Target, the urease accessory protein UreE from Magnetococcales: MILLTSFADADAPQAVLTLSLTWQERAYSRLQSRLSSGDAVILMLPHGTHLQDGDRLWSDDGRVVQVEAALESLLRVEADDPRLLLRAAYHVGNRHAPLQVGEGFLLLPEDELLAALLRQLGCRVTAVRAPFEAERGAYAGGHHHHDEDEEEGKGHTPHIHAFG

Starting design, a 71-residue minibinder: MSFLDYLSPEHREVILRYARRKEREEGRSLTDKEIMKVYVEGFMESGDPDLDEELAEELEEAIKEFLKSQQ

This is the structural model for those sequences.
């Protein structure tokens, strides 16, 4: 097991290890995971620390670990009319779903109902595997990750999902 | 300086209990760094984040100071 406890400084050695984390995982300052090598790793960073693609961390054995944004199952949303992309972003945000804003496209986590809605609006929606970095909201400092829908304690009921 | 020296007496007793169990399982003494790692693994597996935040902050500081002292 390897401990990651601090950010590497600008003059630290080149990273020799890779830690691939999803967007949600990068929001944790304390996390149990595995390096790309398969070695067990534990993050023990100061509370409120956020990781980004390309961040470099010191390990307890003096090596440098580079954080990479993992490939995730996403919807890529495109439209010929820029107004449709603006409307798509509004609808995704109105449902409190995370969203990445790109040049001429949007990315969001796979969601069959959102996909159907966005296609009905006239967008092209395709499934892709890509890194994800959601747009930060106005309350981004100190954000806590939790499922905001009420169904997290009701996982065996098929109609638990509240859409809207 | 031992990893345990960076911790409150209360938390030191908890860590020693985990370390002694591991020593019995492996049939050998653990180093200070191994004791630190055994406890960190146990904390991550069994902790209640709301009740353990003060311990987590103490543990983070203790790890940082201990590793710094090893360099």
């Amino acid at each position: 097991m390897i401990l990651l406890t601090s950010f590497a400084d600008a003059d630290a050695p080149q990273a020799v290890l890779t830690l691939s984390l999803t967007w949600q995982e990068r929001a944790y300052s304390r996390l149990q995971s595995r390096l790309s090598s398969g070695d067990a790793v534990i993050l023990m960073l100061p509370h409120g620390t956020h990781l980004q693609d390309g961040d470099r961390l010191w390990s307890d054995d003096g090596r440098v670990v580079q954080v990479e944004a993992a490939l995730e199952s996403l919807l890529r949303v495109e439209a010929d009319d820029p107004r449709l992309l603006l409307r798509a972003a509004y609808h995704v945000g109105n449902r409190h779903a995370p969203l990445q804003v790109g040049e001429g496209f949007l990315l969001l986590p796979e969601d069959e109902l959102l996909a159907a809605l966005l296609r009905q609006l006239g967008c092209r929606v395709t499934a892709v595997r890509a890194p994800f970095e959601a747009e930060r909201g106005a309350y981004a400092g100190g954000h806590h990750h939790h499922d905001e829908d009420e169904e997290e304690g009701k996982g065996h009921t098929p109609h638990i999902h509240a859409f809207g | 300086m031992s990893f345990l020296d960076y911790l409150s007496p209360e938390h030191r007793e908890v860590i020693l209990r985990y370390a002694r169990r591991k020593e019995r399982e492996e049939g050998r003494s653990l180093t200070d760094k191994e004791i630190m790692k055994v406890y960190v693994e146990g904390f991550m597996e069994s902790g209640d984040p709301d009740l353990d935040e003060e311990l987590a902050e103490e543990l983070e500081e203790a790890i940082k100071e201990f590793l710094k002292s090893q360099q």

The site centred on a largely hydrophobic strand surface of the target, formed by L3, L31, I42 and M44. Target M1 and D60 flanked one side, and R30, Q32 and the L45–H47 loop the other. The binder faced it with helices 2 and 3. All structures and outcomes here were computed, not measured. Every edit refers to a binder position, and edits were carried forward only where stated.

Trial 1 made A56V/L59F/E60S/I63L in helix 3. A56 had grazed target R30 and M44, L59 and I63 had rested on target M44, and E60 had formed a salt bridge with target R30. Predicted binding dropped sharply. No reliable pose emerged. Reshaping several packing residues while removing a charge pair may have been too disruptive.

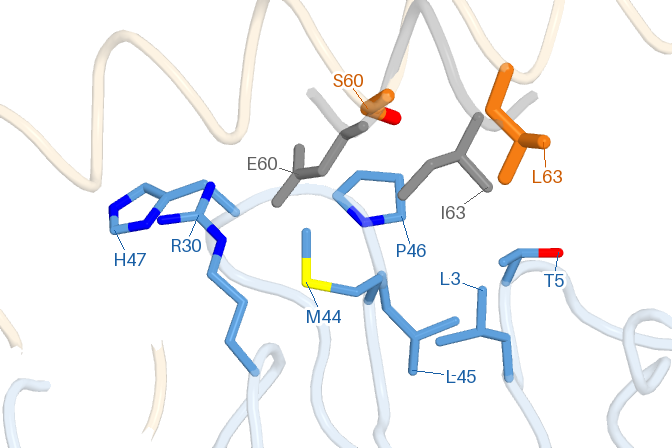
E60S and I63L near target L3, R30 and M44, with old side chains gray, new ones orange and target residues blue. Dashes in these pictures mark polar contacts in a single prediction; some don't hold up in repeat predictions, and the text doesn't count them.

Trial 2 made K33E/K37E/E45Q/E57Y. Both lysines had formed salt bridges with target D60, while E45 and E57 had brushed target Q32 and R30, respectively. The modelled complex was far less stable and had no dependable pose. Repulsion between the new glutamates and target D60 was a likely contributor.

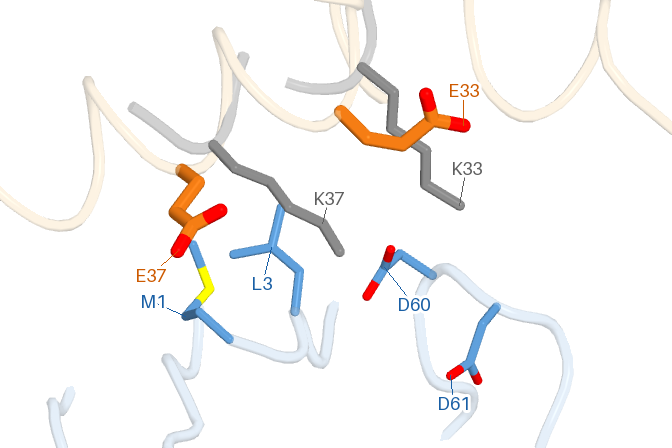
K37E and K33E beside target M1 and D60.

Trial 3 made I15A/E41M/M44L. I15 had no lasting target contact, E41 had leaned on target M1, and binder M44 had covered target R30, L31 and I42. Computationally, the variant bound comparably to the running best. M41 reached target M1 and I42, L44 kept only target R30, and K33 lost its salt bridge. Gains and losses may have cancelled.

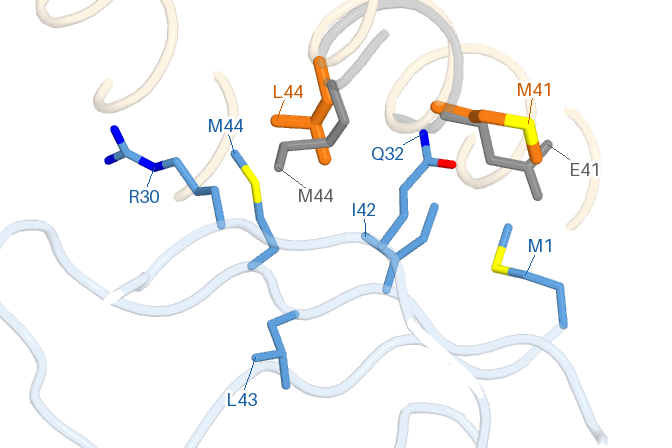
M44L and E41M near target M1, R30 and I42.

Trial 4 made K37M/E41W/A56Y. K37 had paired with target D60 and hydrogen-bonded to the backbone of target M1. E41 had also touched target M1, and A56 had skimmed target R30 and M44. The prediction flagged a possible large affinity loss, with no trustworthy pose. Methionine could not replace the lysine's polar bonds, and the aromatics may have crowded the interface.

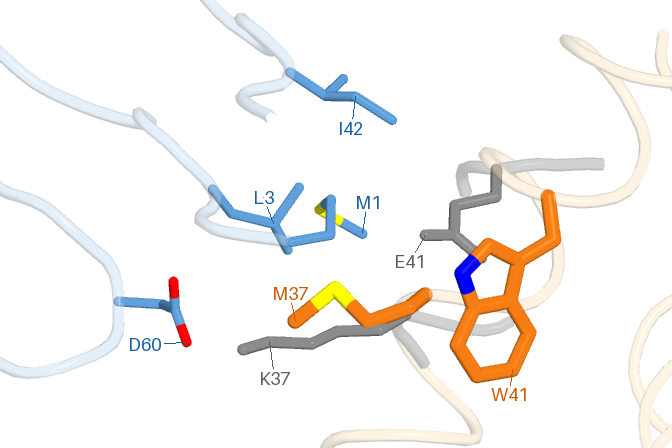
K37M and E41W beside target M1, I42 and D60.

Trial 5 made M44A/E53N/I63F. Binder M44 had lain across target R30, L31 and I42, E53 had paired with target R30, and I63 had touched target L3 and M44. The variant was predicted to bind far less tightly than the running best. Its placement was uncertain. Alanine probably left a gap, and asparagine gave up a salt bridge.

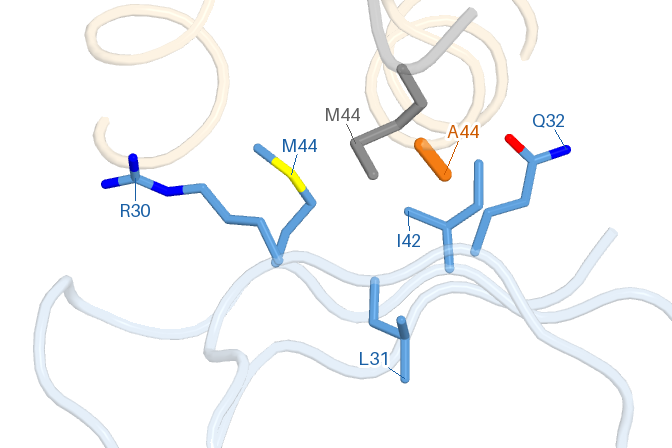
M44A facing target R30, L31 and I42.

Trial 6 made V40Y/E53Q/I63T. V40 had nestled against target L3 and I42, E53 had bridged to target R30, and I63 had met target L3 and M44. Computed binding fell steeply, leaving no credible pose. Tyrosine may have been too large for the valine's space, while the other edits removed charge and hydrophobic surface.

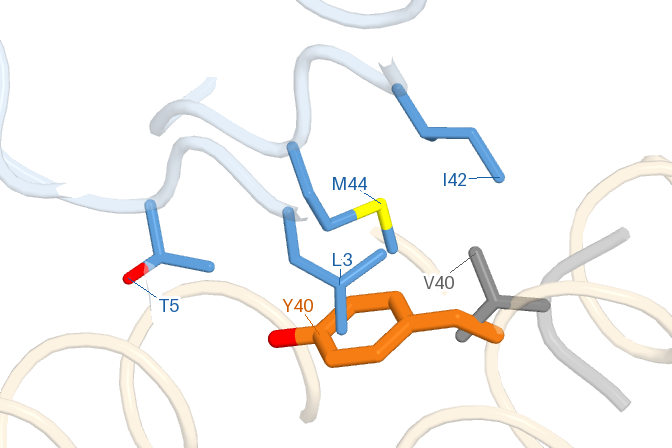
V40Y among target L3, I42 and M44.

Trial 7 made V40T/A56S/L59F/L67V. V40 had contacted target L3 and I42, A56 had grazed target R30 and M44, L59 had touched target M44, and L67 had touched target D60. The predicted complex was much less stable, and its pose was unresolved. Hydroxyl groups beside a nonpolar surface could have been costly, as could the altered packing of helix 3.

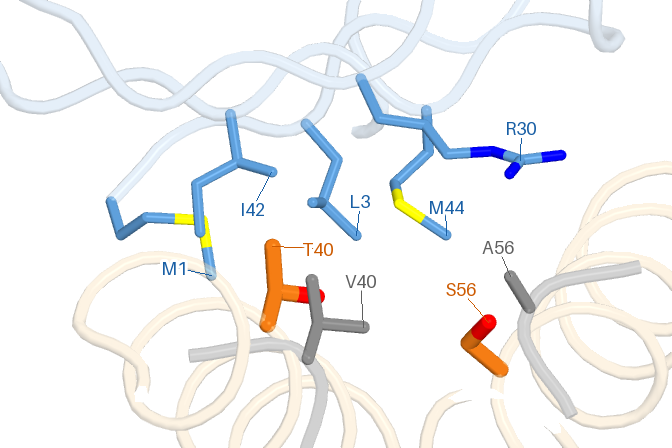
V40T and A56S near target L3, R30 and I42.

Trial 8 made V40A/M44F/E45L. V40 and binder M44 had shared target I42, also reaching target L3 and L31, respectively, and E45 had brushed target Q32. Computationally, the variant bound unfavorably compared with the running best. No firm pose was available. Shrinking V40 may have weakened the central packing, though no edit was isolated.

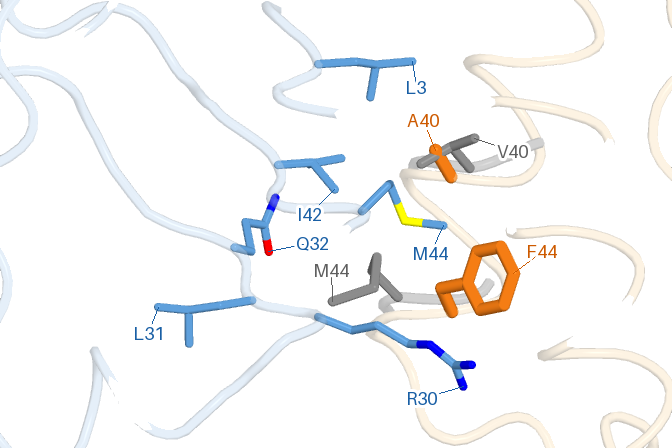
M44F and V40A over target L3, L31 and I42.

Trial 9 made P49H in the loop between helices 2 and 3, where the proline had no persistent target contact. The prediction flagged a possible affinity gain, and the variant became the running best. H49 made no persistent contact either, and binder E60 lost its salt bridge to target R30. The contacts did not explain the gain, although replacing proline may have let the loop settle differently.

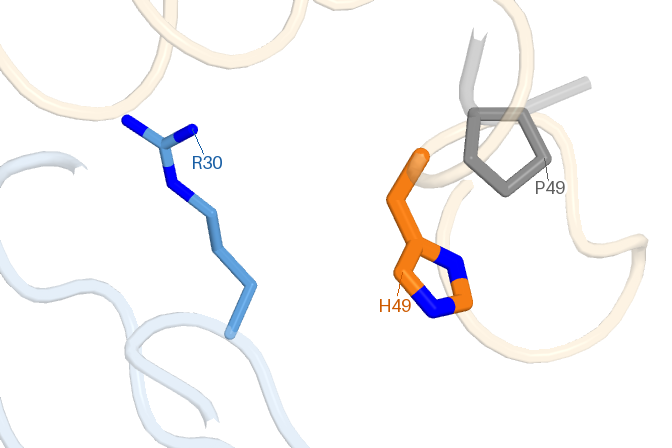
P49H near target R30.

Trial 10 made Y39F/D48A/L55F, at positions that had no regular contact with the target. The variant was predicted to bind less tightly than the running best. The new residues also stayed off the target, but the pose moved. Any effect was probably indirect, perhaps through the binder's own packing.

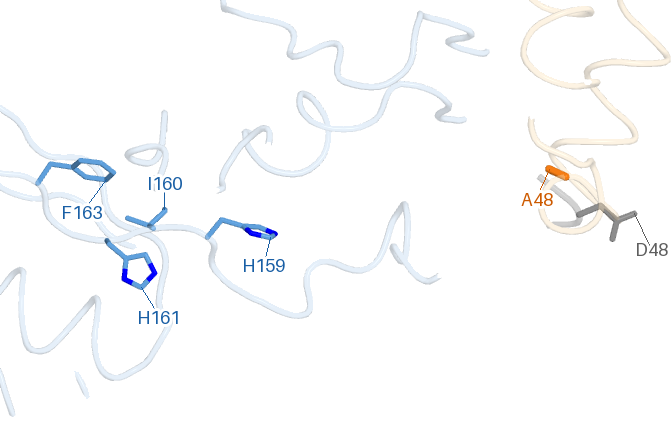
D48A near target H159, I160 and F163.

Trial 11 made K33R/E60Y/I63L. K33 had bonded to the side chain and backbone of target D60, binder E60 had lain along target M44, L45 and P46, and I63 had touched target M44. Predicted binding dropped. R33 kept the polar bonds but lost its packing, Y60 kept the same partners, and L63 added target T5. Binder H49 and E57 also gained contacts, so the contacts offered no clear reason for the decline.

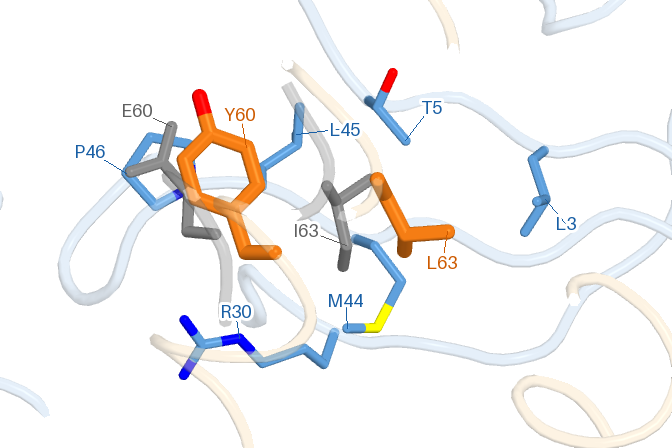
E60Y and I63L beside target T5, M44 and P46.

Trial 12 made G42A/E60Q/I63V. G42 had grazed target F163, binder E60 had covered target M44, L45 and P46, and I63 had leaned on target M44. The modelled complex was more stable, and these edits were carried forward. A42 had no steady contact, Q60 kept the same packing, and V63 only skimmed target L3 and T5. The backbone of H49 gained a hydrogen bond to target R30. Alanine may have steadied helix 2, and glutamine retained length without a charge that was no longer paired with the target.

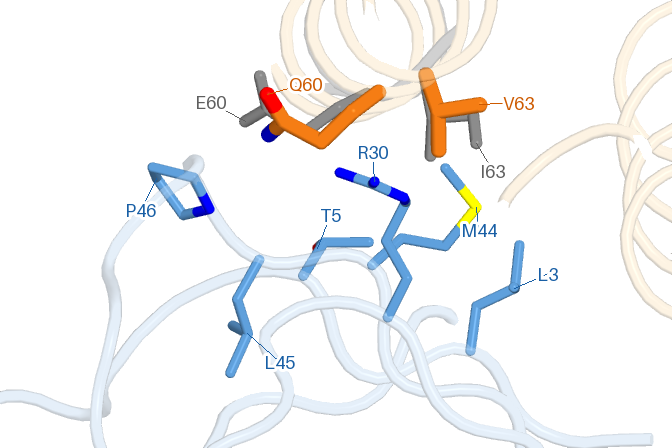
E60Q and I63V beside target L3, M44 and P46.

Trial 13 made E58A, at a helix 3 position with no sustained target contact. Computationally, the variant bound unfavorably compared with the running best. A58 stayed off the target too, but the pose shifted. Despite some new packing, K33 lost its hydrogen bond to the backbone of target D60, and H49 lost its bond to target R30. Those losses may have mattered, though how the edit caused them was unclear.

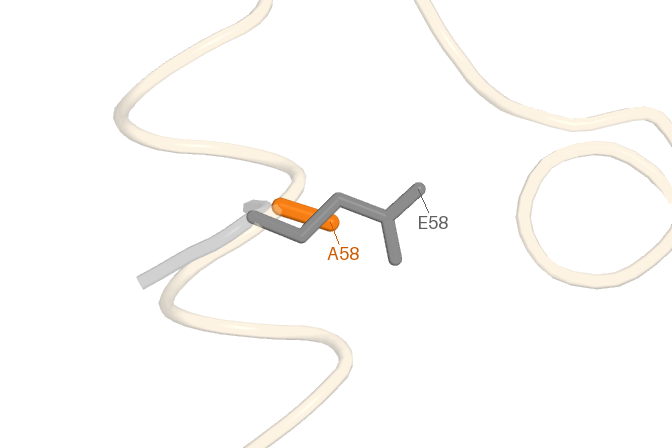
E58A, with no target residue close enough to be drawn.

Trial 14 made K33R/M36R/E53I. K33 had bonded to target D60, M36 had rested on target L3, and E53 had paired with target R30 and hydrogen-bonded to target H47. The prediction flagged a possible large affinity loss and gave no reliable pose. A charge against target L3 and the removal of E53's polar bonds were both plausible causes.

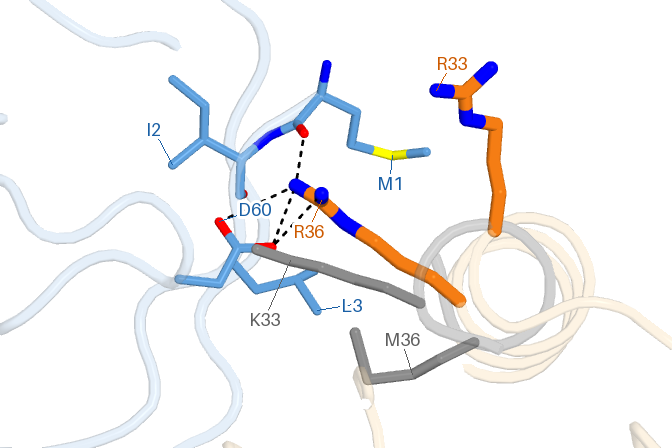
M36R and K33R near target L3 and D60.

Trial 15 made M44F alone, where the methionine had spanned target R30, L31, Q32 and I42. The variant was predicted to bind about as tightly as the running best, and was not kept. F44 held those partners and added target M44, but the pose moved and H49 and E53 lost hydrogen bonds, possibly offsetting the wider packing. This suggested that phenylalanine alone had not caused the loss in trial 8.

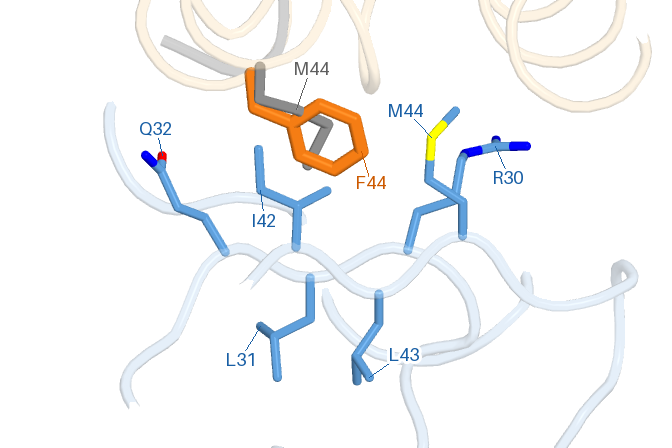
M44F against target R30, L31, I42 and M44.

Trial 16 made K33M/E53L/Q60Y. K33 had engaged target D60, E53 had engaged target R30 and H47, and Q60 had lain along target M44, L45 and P46. Computed binding dropped sharply, with no dependable placement. Stripping polar bonds from both flanks of the site was a likely cause.

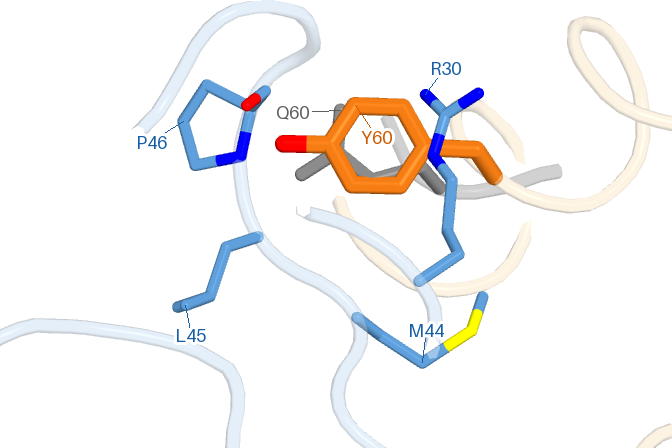
Q60Y near target M44, L45 and P46.

Trial 17 made M44F/L51E/E65K. Binder M44 had covered target R30, L31, Q32 and I42, while L51 and E65 had no consistent target contact. The predicted complex was more stable, and the variant became the running best. F44 again added target M44, E51 hydrogen-bonded to target H159, and K65 stayed off the target. Q60 gained hydrogen bonds to target R30 and the backbone of target L45. Since M44F alone had been neutral, the gain probably needed one or both of the other edits.

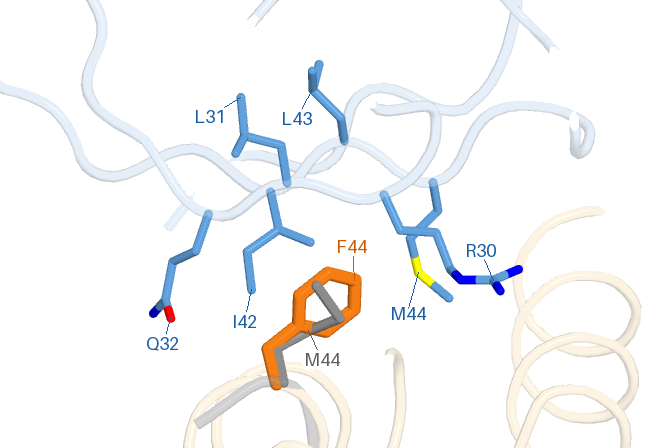
M44F among target R30, Q32, I42 and M44.

Trial 18 made K33Y/Y39F/E45D/D48A. K33 had formed a salt bridge with target D60, and E45 had brushed target Q32. In the target's tail, Y39 had touched I160, and D48 had touched P158 and bonded to H159. Computationally, the variant bound favorably compared with the running best, and replaced it.

In a shifted pose, Y33 hydrogen-bonded to target D60 and D45 to target Q32, while K37 and V40 gained packing on target L3. F39 and A48 left the tail, and Q60 lost its hydrogen bonds. The new polar bonds may have seated helix 2 better. Y39F and D48A had also been part of the loss in trial 10, so their own contribution remained uncertain.

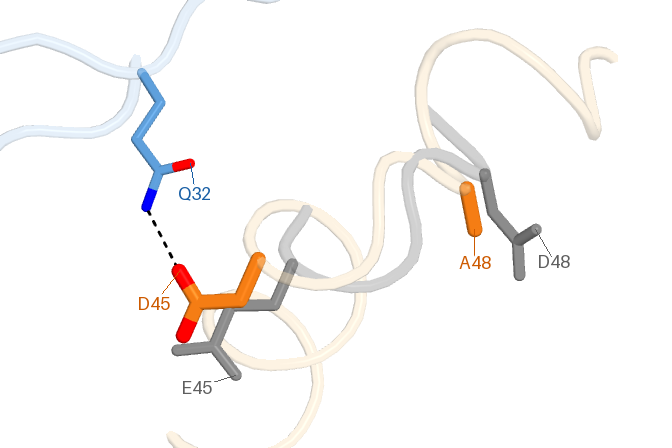
D48A and E45D, shown with target Q32.

Trial 19 made K37Q/E41Q/S46E/E57P. K37 had contacted target M1 and L3 and paired with target D60. E41 had touched target M1, S46 had touched target F163, and E57 had skimmed target R30 and H47. The prediction flagged a possible large affinity loss, without a credible pose. Glutamine removed the remaining salt bridge to target D60, and proline probably disrupted helix 3.

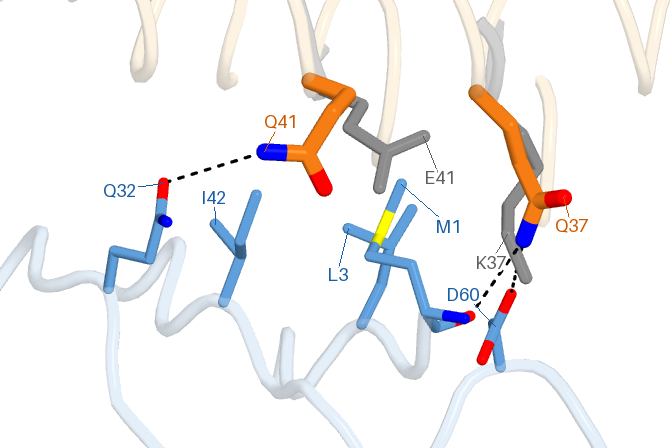
K37Q and E41Q near target M1, L3 and D60.

The best design overall came from trial 18 and carried the edits of trials 9, 12, 17 and 18. It was predicted to bind far better than the start, with a confidently modelled interface.

Final design: MSFLDYLSPEHREVILRYARRKEREEGRSLTDYEIMKVFVEAFFDSGAHDEDEELAEELQEAVKKFLKSQQ

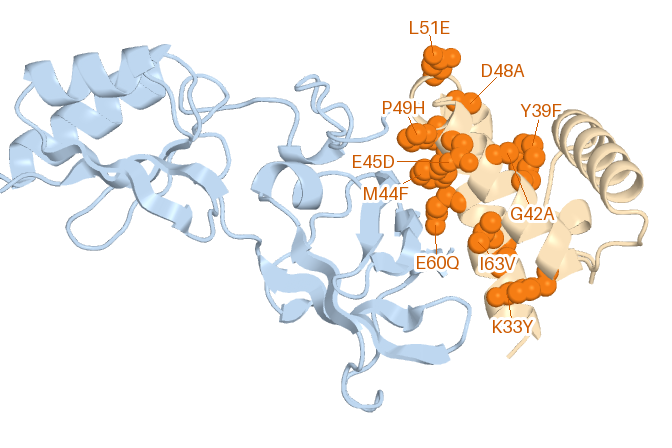
The whole final complex, with the target pale blue, the binder pale orange and side chains that differ from the start as orange spheres.

The predictions favored a hydrophobic centre with polar anchors on both sides, though most evidence came from combined edits. In the centre, binder M36 covered target L3, and V40 fitted against target L3, I42 and M44. Binder position 44 suited a sizeable nonpolar residue, such as methionine or phenylalanine, and position 63 suited valine or isoleucine.

On the flanks, the predictions favored binder K37 against target M1 and D60, and binder E53 against target R30. Every variant replacing either fared far worse. Position 33 appeared to need a hydrogen-bond donor for target D60, but not necessarily a charge. The favored design also placed D45 at target Q32, H49 at target R30, and Q60 along target M44, L45 and P46.

Changes to avoid, on these predictions, were acidic residues facing target D60, a charge against target L3, and proline within helix 3. Variants that replaced V40, enlarged A56 or L59, or put tyrosine at binder position 60 also fared poorly. Positions off the interface still needed care, since P49H and E58A each changed predicted binding on their own.